A helical minibinder against a Bacillales helix-turn-helix regulator

The target, a helix-turn-helix transcriptional regulator or one domain of it: MRKWAEVKTSIESISDDRKKELEYLVGIVTVIREKRKQLGWTQQELAEKAGLKQSAIARLEGAAAIPSSTTMFKVAIALGLKIKLVEQED

The starting binder, of 88 residues: SLREERAEAMRGIRRLVESNLEIARRYGFPTSEALTLRKAAEAAAVMADGGLALAEAVRRLNSVAERLYFLLAFLERMAAEQEARENQ

Co-folded model of the target and the binder:
């Protein structure tokens, strides 16, 4: 835990705002992965419903690539999920 | 200088790649993503010898850094979730 938190902190070429964006995207990927498992779907079945290749789902769920907004929306729709914006406290 | 900027960028990327490999070994994730990042960084270093290629090399190194950050954040979350399940 402590070692790779230090590695994350050492990445100085990425702005704090961009780091926050990436953390949000990880959260969304995690919800997608868990919902697919909850439904008992294979990655192939999710890919077919989302209009994507199975390899795209595998890379998404394994964090092998930063997903585009289009990919996230297609997958969320296929899973019957909605993405909501919620105000953060100051 | 241009050479010093490239050298600093390459040192940063190597550090991040080695840290990714250590994390992958610790948590059992595949190292193929780290190898992909290393090859992208090596390609960017080769491109950095040209003036226009330097800007592209910097963009590629930033992209590599973002992908590494994303993977590290994902691994942190997965490890925390695994610990929570094991502790009930």
């Amino acid at each position: 835990m402590r070692k790779w938190a230090e590695v994350k902190t050492s990445i100085e070429s990425i702005s704090d705002d961009r780091k926050k964006e990436l953390e949000y995207l990880v959260g969304i990927v995690t919800v997608i992965r868990e919902k697919r498992k909850q439904l008992g779907w294979t990655q192939q079945e999710l890919a077919e419903k989302a209009g994507l290749k199975q390899s795209a789902i595998a890379r998404l769920e394994g964090a092998a690539a930063i997903p585009s907004s289009t990919t996230m929306f297609k997958v969320a729709i296929a899973l019957g999920l909605k993405i909501k914006l919620v105000e953060q406290e100051d | 200088s241009l050479r010093e900027e490239r050298a600093e960028a390459m040192r940063g990327i190597r550090r991040l790649v080695e840290s990714n490999l250590e994390i992958a070994r610790r948590y059992g994730f595949p190292t193929s993503e780290a190898l992909t990042l290393r090859k992208a960084a090596e390609a960017a270093a080769v491109m950095a010898d040209g003036g226009l290629a330097l800007a592209e090399a910097v963009r590629r190194l930033n992209s590599v850094a973002e992908r590494l950050y994303f993977l590290l954040a994902f691994l942190e979350r997965m490890a925390a979730e695994q610990e929570a399940r094991e502790n009930q």

The target offers a largely nonpolar site, running from Trp4, Val7, Ile11 and Ile14 across a helix bearing Leu22, Leu25 and Val26 to the loop from Ala63 to Pro67. Its Lys8, Arg18 and Glu23 add charge, and the starting binder meets this surface mainly with helix 3. All structures and binding outcomes here are computed predictions, not measurements. Each mutant carries edits to the baseline, meaning the best binder so far.

1. The binder bearing glutamate 33 to methionine, tyrosine 69 to glutamate and leucine 71 to phenylalanine is predicted to fall far below the baseline. It has no reliable placement on the target. Binder Tyr69 normally lies against target Ile11, Ile14 and Leu22 and hydrogen-bonds to Glu23, an unfriendly setting for a carboxylate. The other edits, facing target Gly62 to Ala64, may contribute.

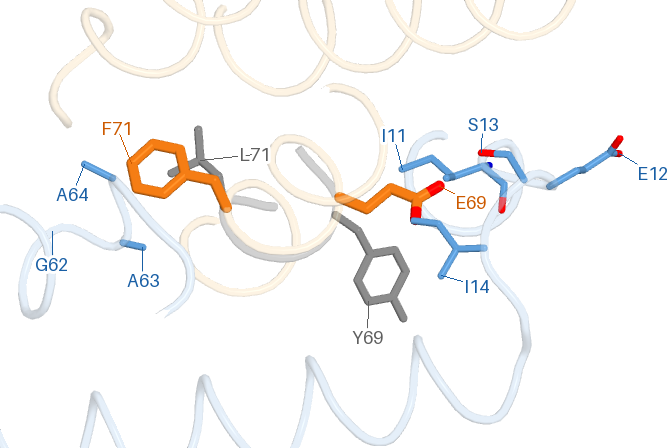
Tyrosine 69 to glutamate and leucine 71 to phenylalanine, with old side chains gray, new ones orange and target residues, including Ile11, Ile14 and Ala63, blue. Dashes in these pictures mark polar contacts in a single prediction; the text follows the consensus of the predictions, so the two can differ.

2. Tyrosine 69 to phenylalanine with phenylalanine 70 to histidine leaves the predicted hold on the target far looser. The mutant's contacts are uncertain. In the baseline, binder Phe70 nestles between target Leu22, Leu25, Val26 and the Ile66 loop, where a smaller, more polar ring probably fits poorly. The effect of removing the hydroxyl at 69 is not isolated.

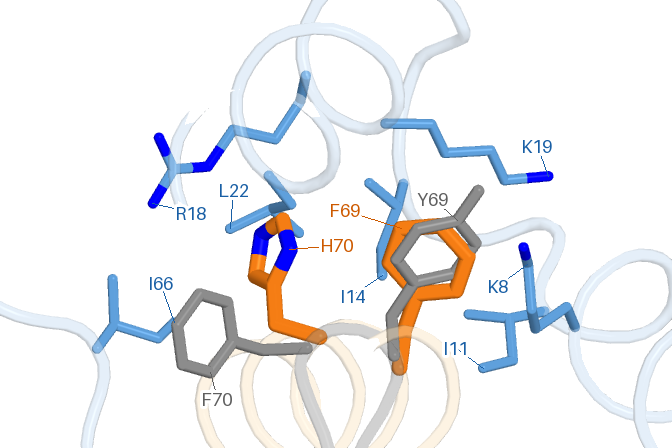
Tyrosine 69 to phenylalanine and phenylalanine 70 to histidine, near target Ile14, Leu22 and Ile66.

3. The predicted outcome of tyrosine 69 to leucine and phenylalanine 70 to histidine is a large loss of engagement. No dependable complex emerges. Leucine is nonpolar but may not span the target from Lys8 to Glu23 as the ring does, and histidine again brings polarity to a greasy patch.

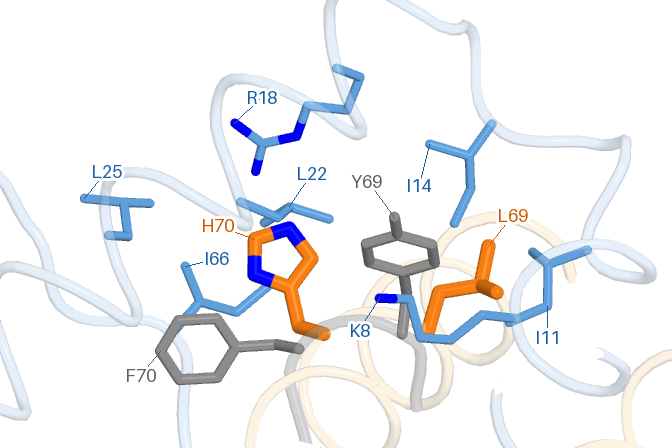
Tyrosine 69 to leucine and phenylalanine 70 to histidine, beside target Ile11, Leu22 and Leu25.

4. Glutamate 22 to arginine with phenylalanine 74 to valine renders the binder less potent in predicted binding. Its position on the target is unresolved. Binder Glu22 has no regular partner, whereas Phe74 covers target Val26, Gly62 and Ala63, so the short reach of valine is the likelier cause.

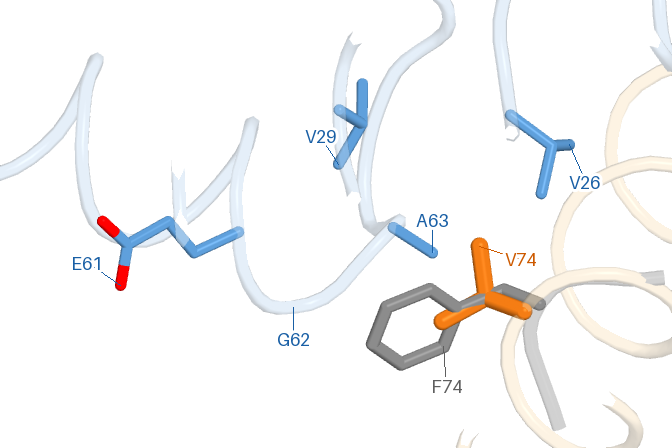
Phenylalanine 74 to valine, facing target Val26, Gly62 and Ala63.

5. For tyrosine 69 to glutamate with leucine 72 to arginine, the computed binding outlook is strongly negative. The mutant cannot be placed with confidence. Binder Leu72 ordinarily rests on target Trp4, Val7 and Lys8. Both edits put charge against nonpolar surface, and they may also repel target Glu23 and Lys8, respectively.

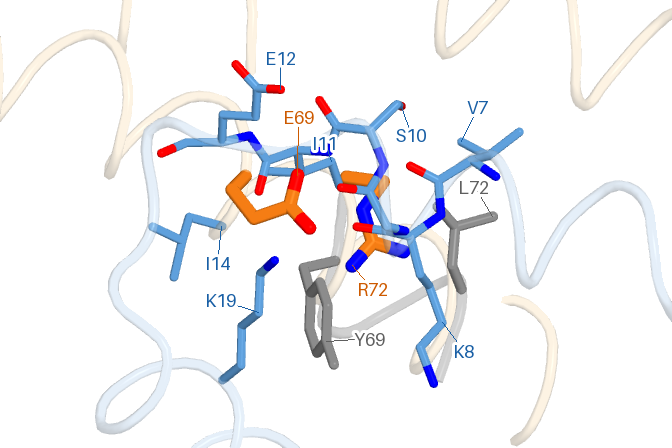
Tyrosine 69 to glutamate and leucine 72 to arginine, near target Val7, Lys8 and Ile11.

6. The binder bearing tyrosine 69 to valine, phenylalanine 70 to tryptophan and phenylalanine 74 to isoleucine is predicted to underperform the baseline by a wide margin. No trustworthy arrangement replaces the original ring contacts with target Ile14, Leu22 and Val26. All the replacements are hydrophobic, which suggests that shape matters too, and beta-branched valine and isoleucine may suit the helix less well.

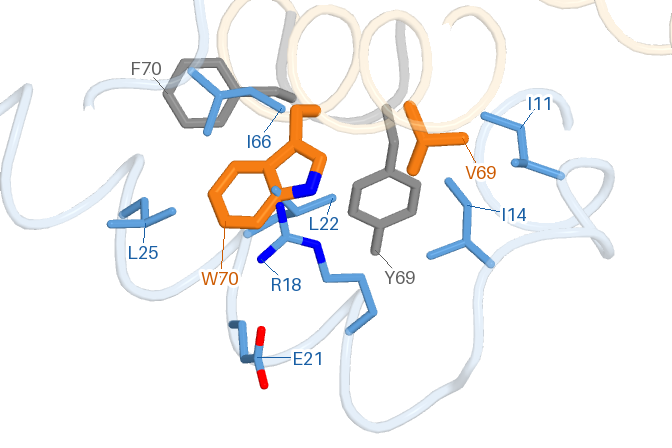
Tyrosine 69 to valine and phenylalanine 70 to tryptophan, beside target Ile14, Leu22 and Ile66.

7. Arginine 26 to tryptophan, tyrosine 69 to alanine and leucine 71 to methionine leave the modelled hold much looser. The bound geometry is uncertain. In the baseline, binder Arg26 makes no lasting contact and Leu71 only grazes the target. Suspicion therefore falls on alanine, whose methyl group cannot fill the space beside target Ile14 and Leu22.

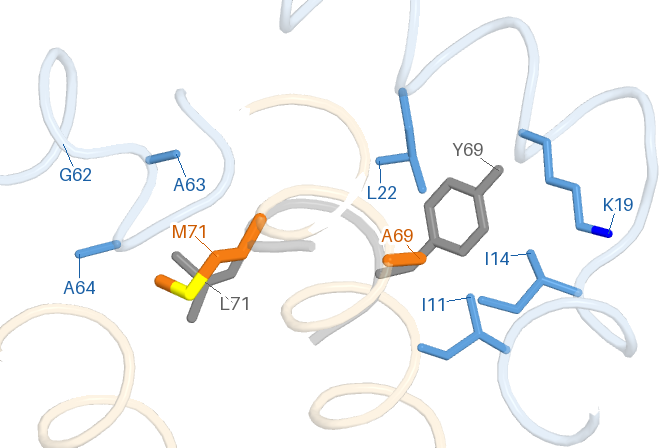
Tyrosine 69 to alanine and leucine 71 to methionine, near target Ile14, Leu22 and Ala63.

8. The expected outcome of tyrosine 69 to arginine, phenylalanine 74 to serine and glutamate 83 to methionine is a heavy loss of engagement. No convincing complex forms in the model. Binder Glu83 merely brushes target Met1, so exchanging two well-packed rings for a charged and a small polar side chain probably matters more.

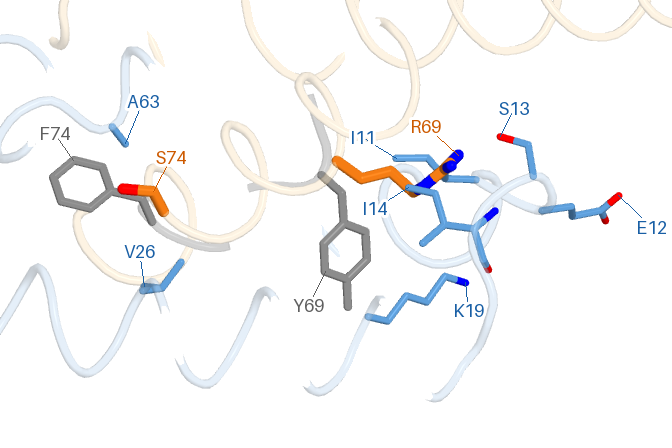
Tyrosine 69 to arginine and phenylalanine 74 to serine, near target Ile14, Lys19 and Val26.

9. Leucine 35 to glutamate, tyrosine 69 to phenylalanine and glutamate 76 to phenylalanine render the binder more potent in predicted binding. Binder Phe69 gives up the hydrogen bond to target Glu23 but keeps its neighbours and adds Trp4. Position 76 trades a salt bridge with target Lys8 for packing against Trp4 and Val7. Binder Ala73 also meets that tryptophan, Leu72 slips off target Val7 and Lys8, and Glu35 stays out of contact. Fuller burial of the target's indole ring plausibly outweighs the lost polar bonds, though no edit is isolated. All three enter the baseline.

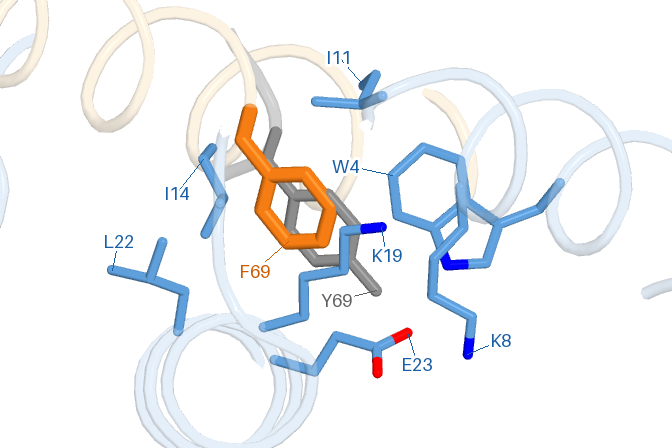
Tyrosine 69 to phenylalanine, among target Trp4, Ile14, Leu22 and Glu23.

10. For glutamate 8 to glutamine with valine 64 to isoleucine, the computed binding outlook is strongly positive. Binder position 8, in helix 1, previously lacks a steady partner and now lies against target Glu12 and Ser13, perhaps because a neutral amide escapes repulsion by that glutamate. Binder Ile64, like the valine, makes no steady target contact but could improve the binder's own packing. Binder Phe69 loses touch with target Glu23. Both edits are carried forward, their shares unknown.

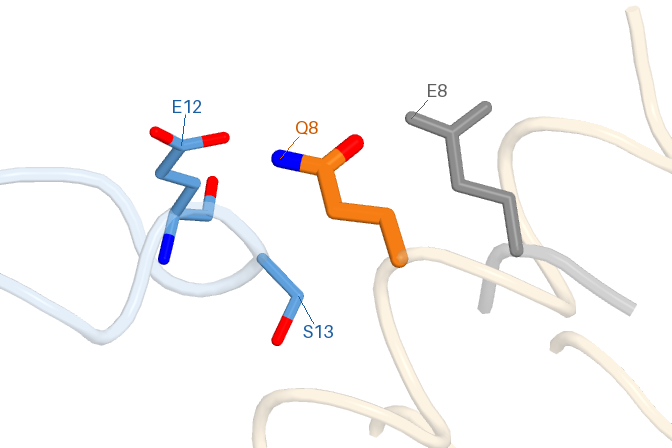
Glutamate 8 to glutamine, beside target Glu12 and Ser13.

11. The binder bearing valine 17 to threonine, threonine 31 to glutamate and alanine 44 to valine is predicted to underperform the new baseline. None of these positions steadily touches the target before or after. Helix 1 contacts shift, with binder Leu16 leaving target Ile11 and binder Tyr27 reaching target Val7, but the contacts do not clearly explain the loss.

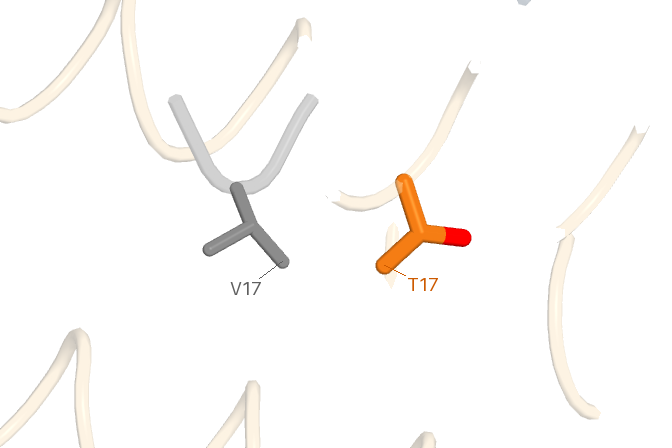
Valine 17 to threonine, with no target residue near enough to be drawn.

12. Glycine 12 to valine with glutamate 66 to methionine leaves the predicted hold far looser. Binder Met66 still lies along target Ile14 and Arg18, but loses Leu22 and the salt bridge to Arg18. Binder position 12 also loses a faint contact with target Ile11. The missing charge pair is a plausible cause, although added bulk at 12 may contribute.

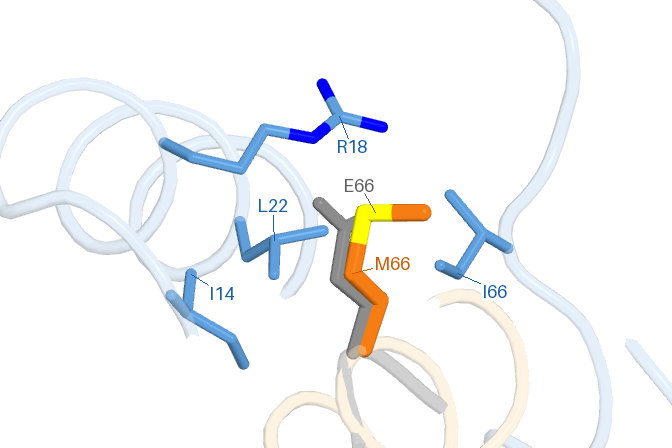
Glutamate 66 to methionine, near target Ile14, Arg18 and Leu22.

13. The predicted outcome of leucine 16 to lysine and phenylalanine 69 to valine is a large loss of engagement. Binder Val69 touches target Ile11, Ile14 and Leu22 but cannot reach Trp4, Lys8 or Lys19, and binder Leu72 also leaves the tryptophan. Position 16 moves from target Ile11 to Glu12 and Ser13. New helix 1 contacts do not compensate, consistent with a need for a broad ring at 69.

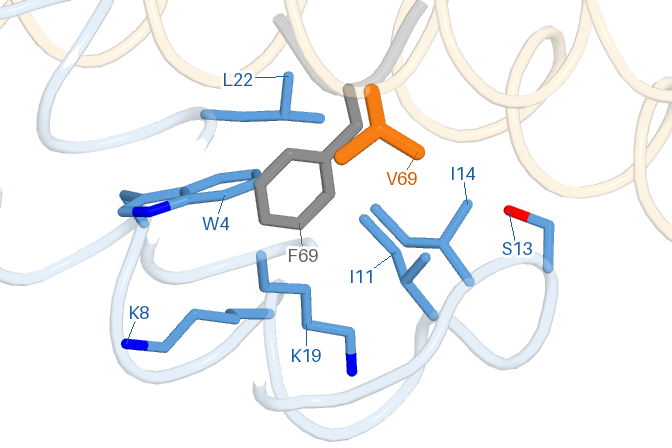
Phenylalanine 69 to valine, among target Trp4, Ile11, Ile14 and Leu22.

14. Glutamate 22 to glutamine, leucine 71 to valine and phenylalanine 76 to lysine render the binder far less potent in modelled binding. In this baseline, binder Phe76 lies against target Lys3 and Trp4. Lysine keeps only the tryptophan contact and may be repelled by target Lys3. Binder Val71 scarcely reaches target Ala63, on which leucine rests, while position 22 remains unengaged. Either weakened contact could matter.

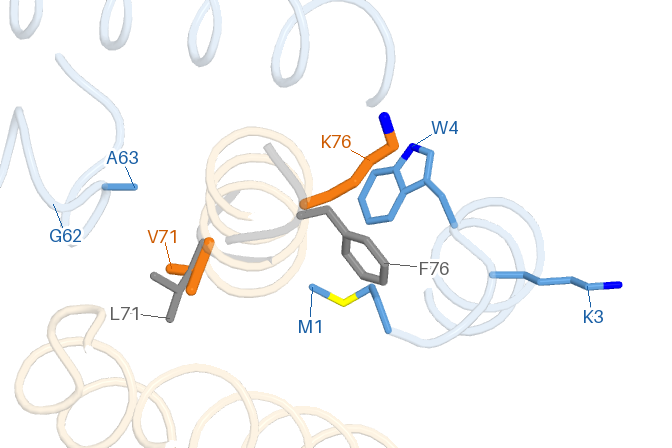
Phenylalanine 76 to lysine and leucine 71 to valine, near target Lys3, Trp4 and Ala63.

15. For glutamate 22 to alanine with phenylalanine 70 to isoleucine, the computed binding outlook is strongly negative. Binder Ile70 retains target Leu22 and Ile66 but loses Leu25, Val26, Ala63, Ala65 and Pro67. Binder Leu71 and Phe74 also lose contacts around that loop. Since binder position 22 has no steady partner, an underfilled pocket is the likely explanation.

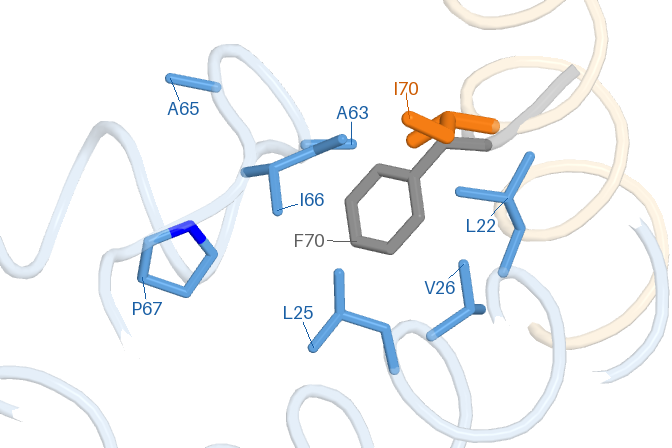
Phenylalanine 70 to isoleucine, among target Leu22, Leu25, Val26 and Ile66.

16. The binder bearing glutamine 8 to lysine, glutamate 66 to arginine and arginine 67 to glutamate is predicted to perform far below the baseline. Its placement is unreliable. Arginine at 66 would confront target Arg18 with a like charge in place of a salt bridge. The other edits may disturb the contact with target Glu12 and Ser13 and the light touch on Ala64 and Ile66.

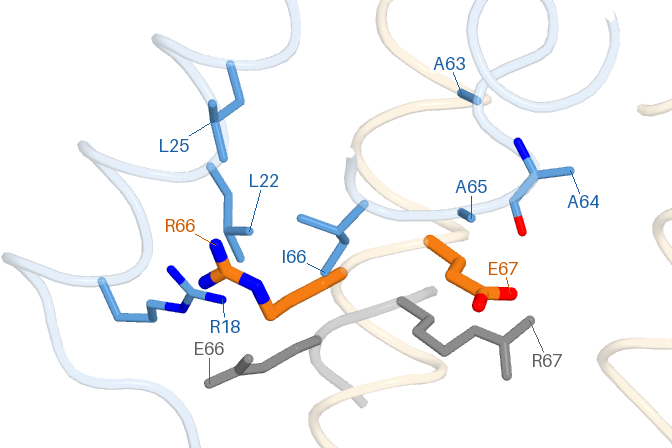
Glutamate 66 to arginine and arginine 67 to glutamate, near target Arg18, Ala64 and Ile66.

17. Glycine 12 to tyrosine, phenylalanine 70 to tryptophan and arginine 77 to alanine leave the expected hold much looser. Without a credible complex, the causes remain conjecture. Tryptophan may overfill the pocket by target Leu25, tyrosine may crowd target Ile11, and alanine cannot make the hydrogen bond that binder Arg77 forms with target Thr30.

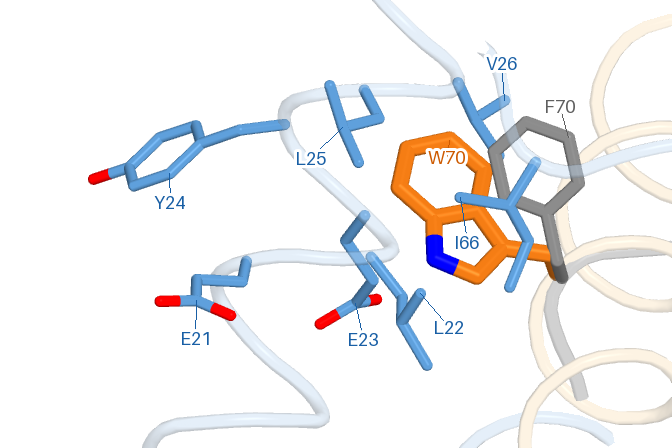
Phenylalanine 70 to tryptophan, beside target Leu22, Leu25 and Ile66.

18. The predicted outcome of alanine 9 to asparagine, glutamate 33 to tyrosine and methionine 78 to glutamate is a large loss of engagement. Binder Tyr33 keeps the contact with target Ala64 and adds a hydrogen bond to its backbone. Binder Glu78 replaces packing against target Arg33 with a salt bridge, and position 9 still skims target Ser13. These apparent gains do not explain the result, although new polar bonds do not always repay the cost of shedding water.

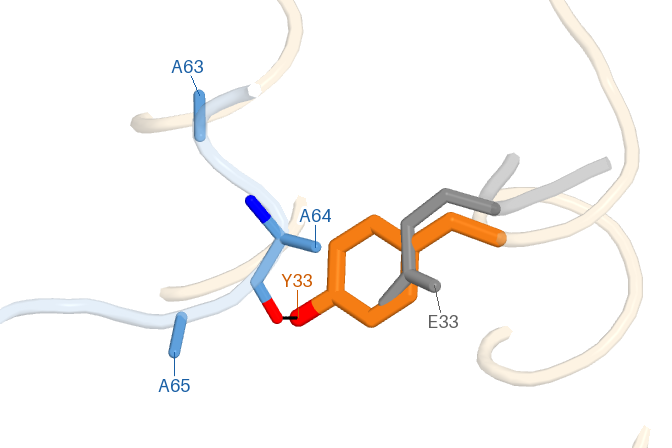
Glutamate 33 to tyrosine, facing target Ala63, Ala64 and Ala65.

The best design is mutant 10, predicted to bind far better than the start. It combines glutamate 8 to glutamine, leucine 35 to glutamate, valine 64 to isoleucine, tyrosine 69 to phenylalanine and glutamate 76 to phenylalanine.

Its sequence: SLREERAQAMRGIRRLVESNLEIARRYGFPTSEAETLRKAAEAAAVMADGGLALAEAVRRLNSIAERLFFLLAFLFRMAAEQEARENQ

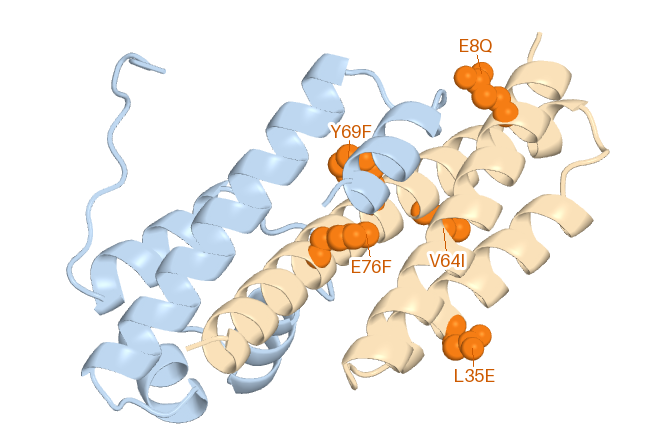
The final complex, with the target pale blue, the binder pale orange and side chains that differ from the start as orange spheres.

The predictions favor an aromatic face on binder helix 3: Phe69 spanning target Trp4, Ile14 and Leu22, Phe70 between target Leu25 and the Ile66 loop, Phe74 over target Val26, and Phe76 against target Trp4. Around this face they favor an acid at 66 for target Arg18 and a neutral amide at 8 beside target Glu12, with binder Arg77 retained against target Thr30. Because the edits come in groups, each preference is an inference. The designs that fare poorly suggest avoiding smaller or charged replacements for the rings, histidine or tryptophan at 70, and loss of the negative charge at 66.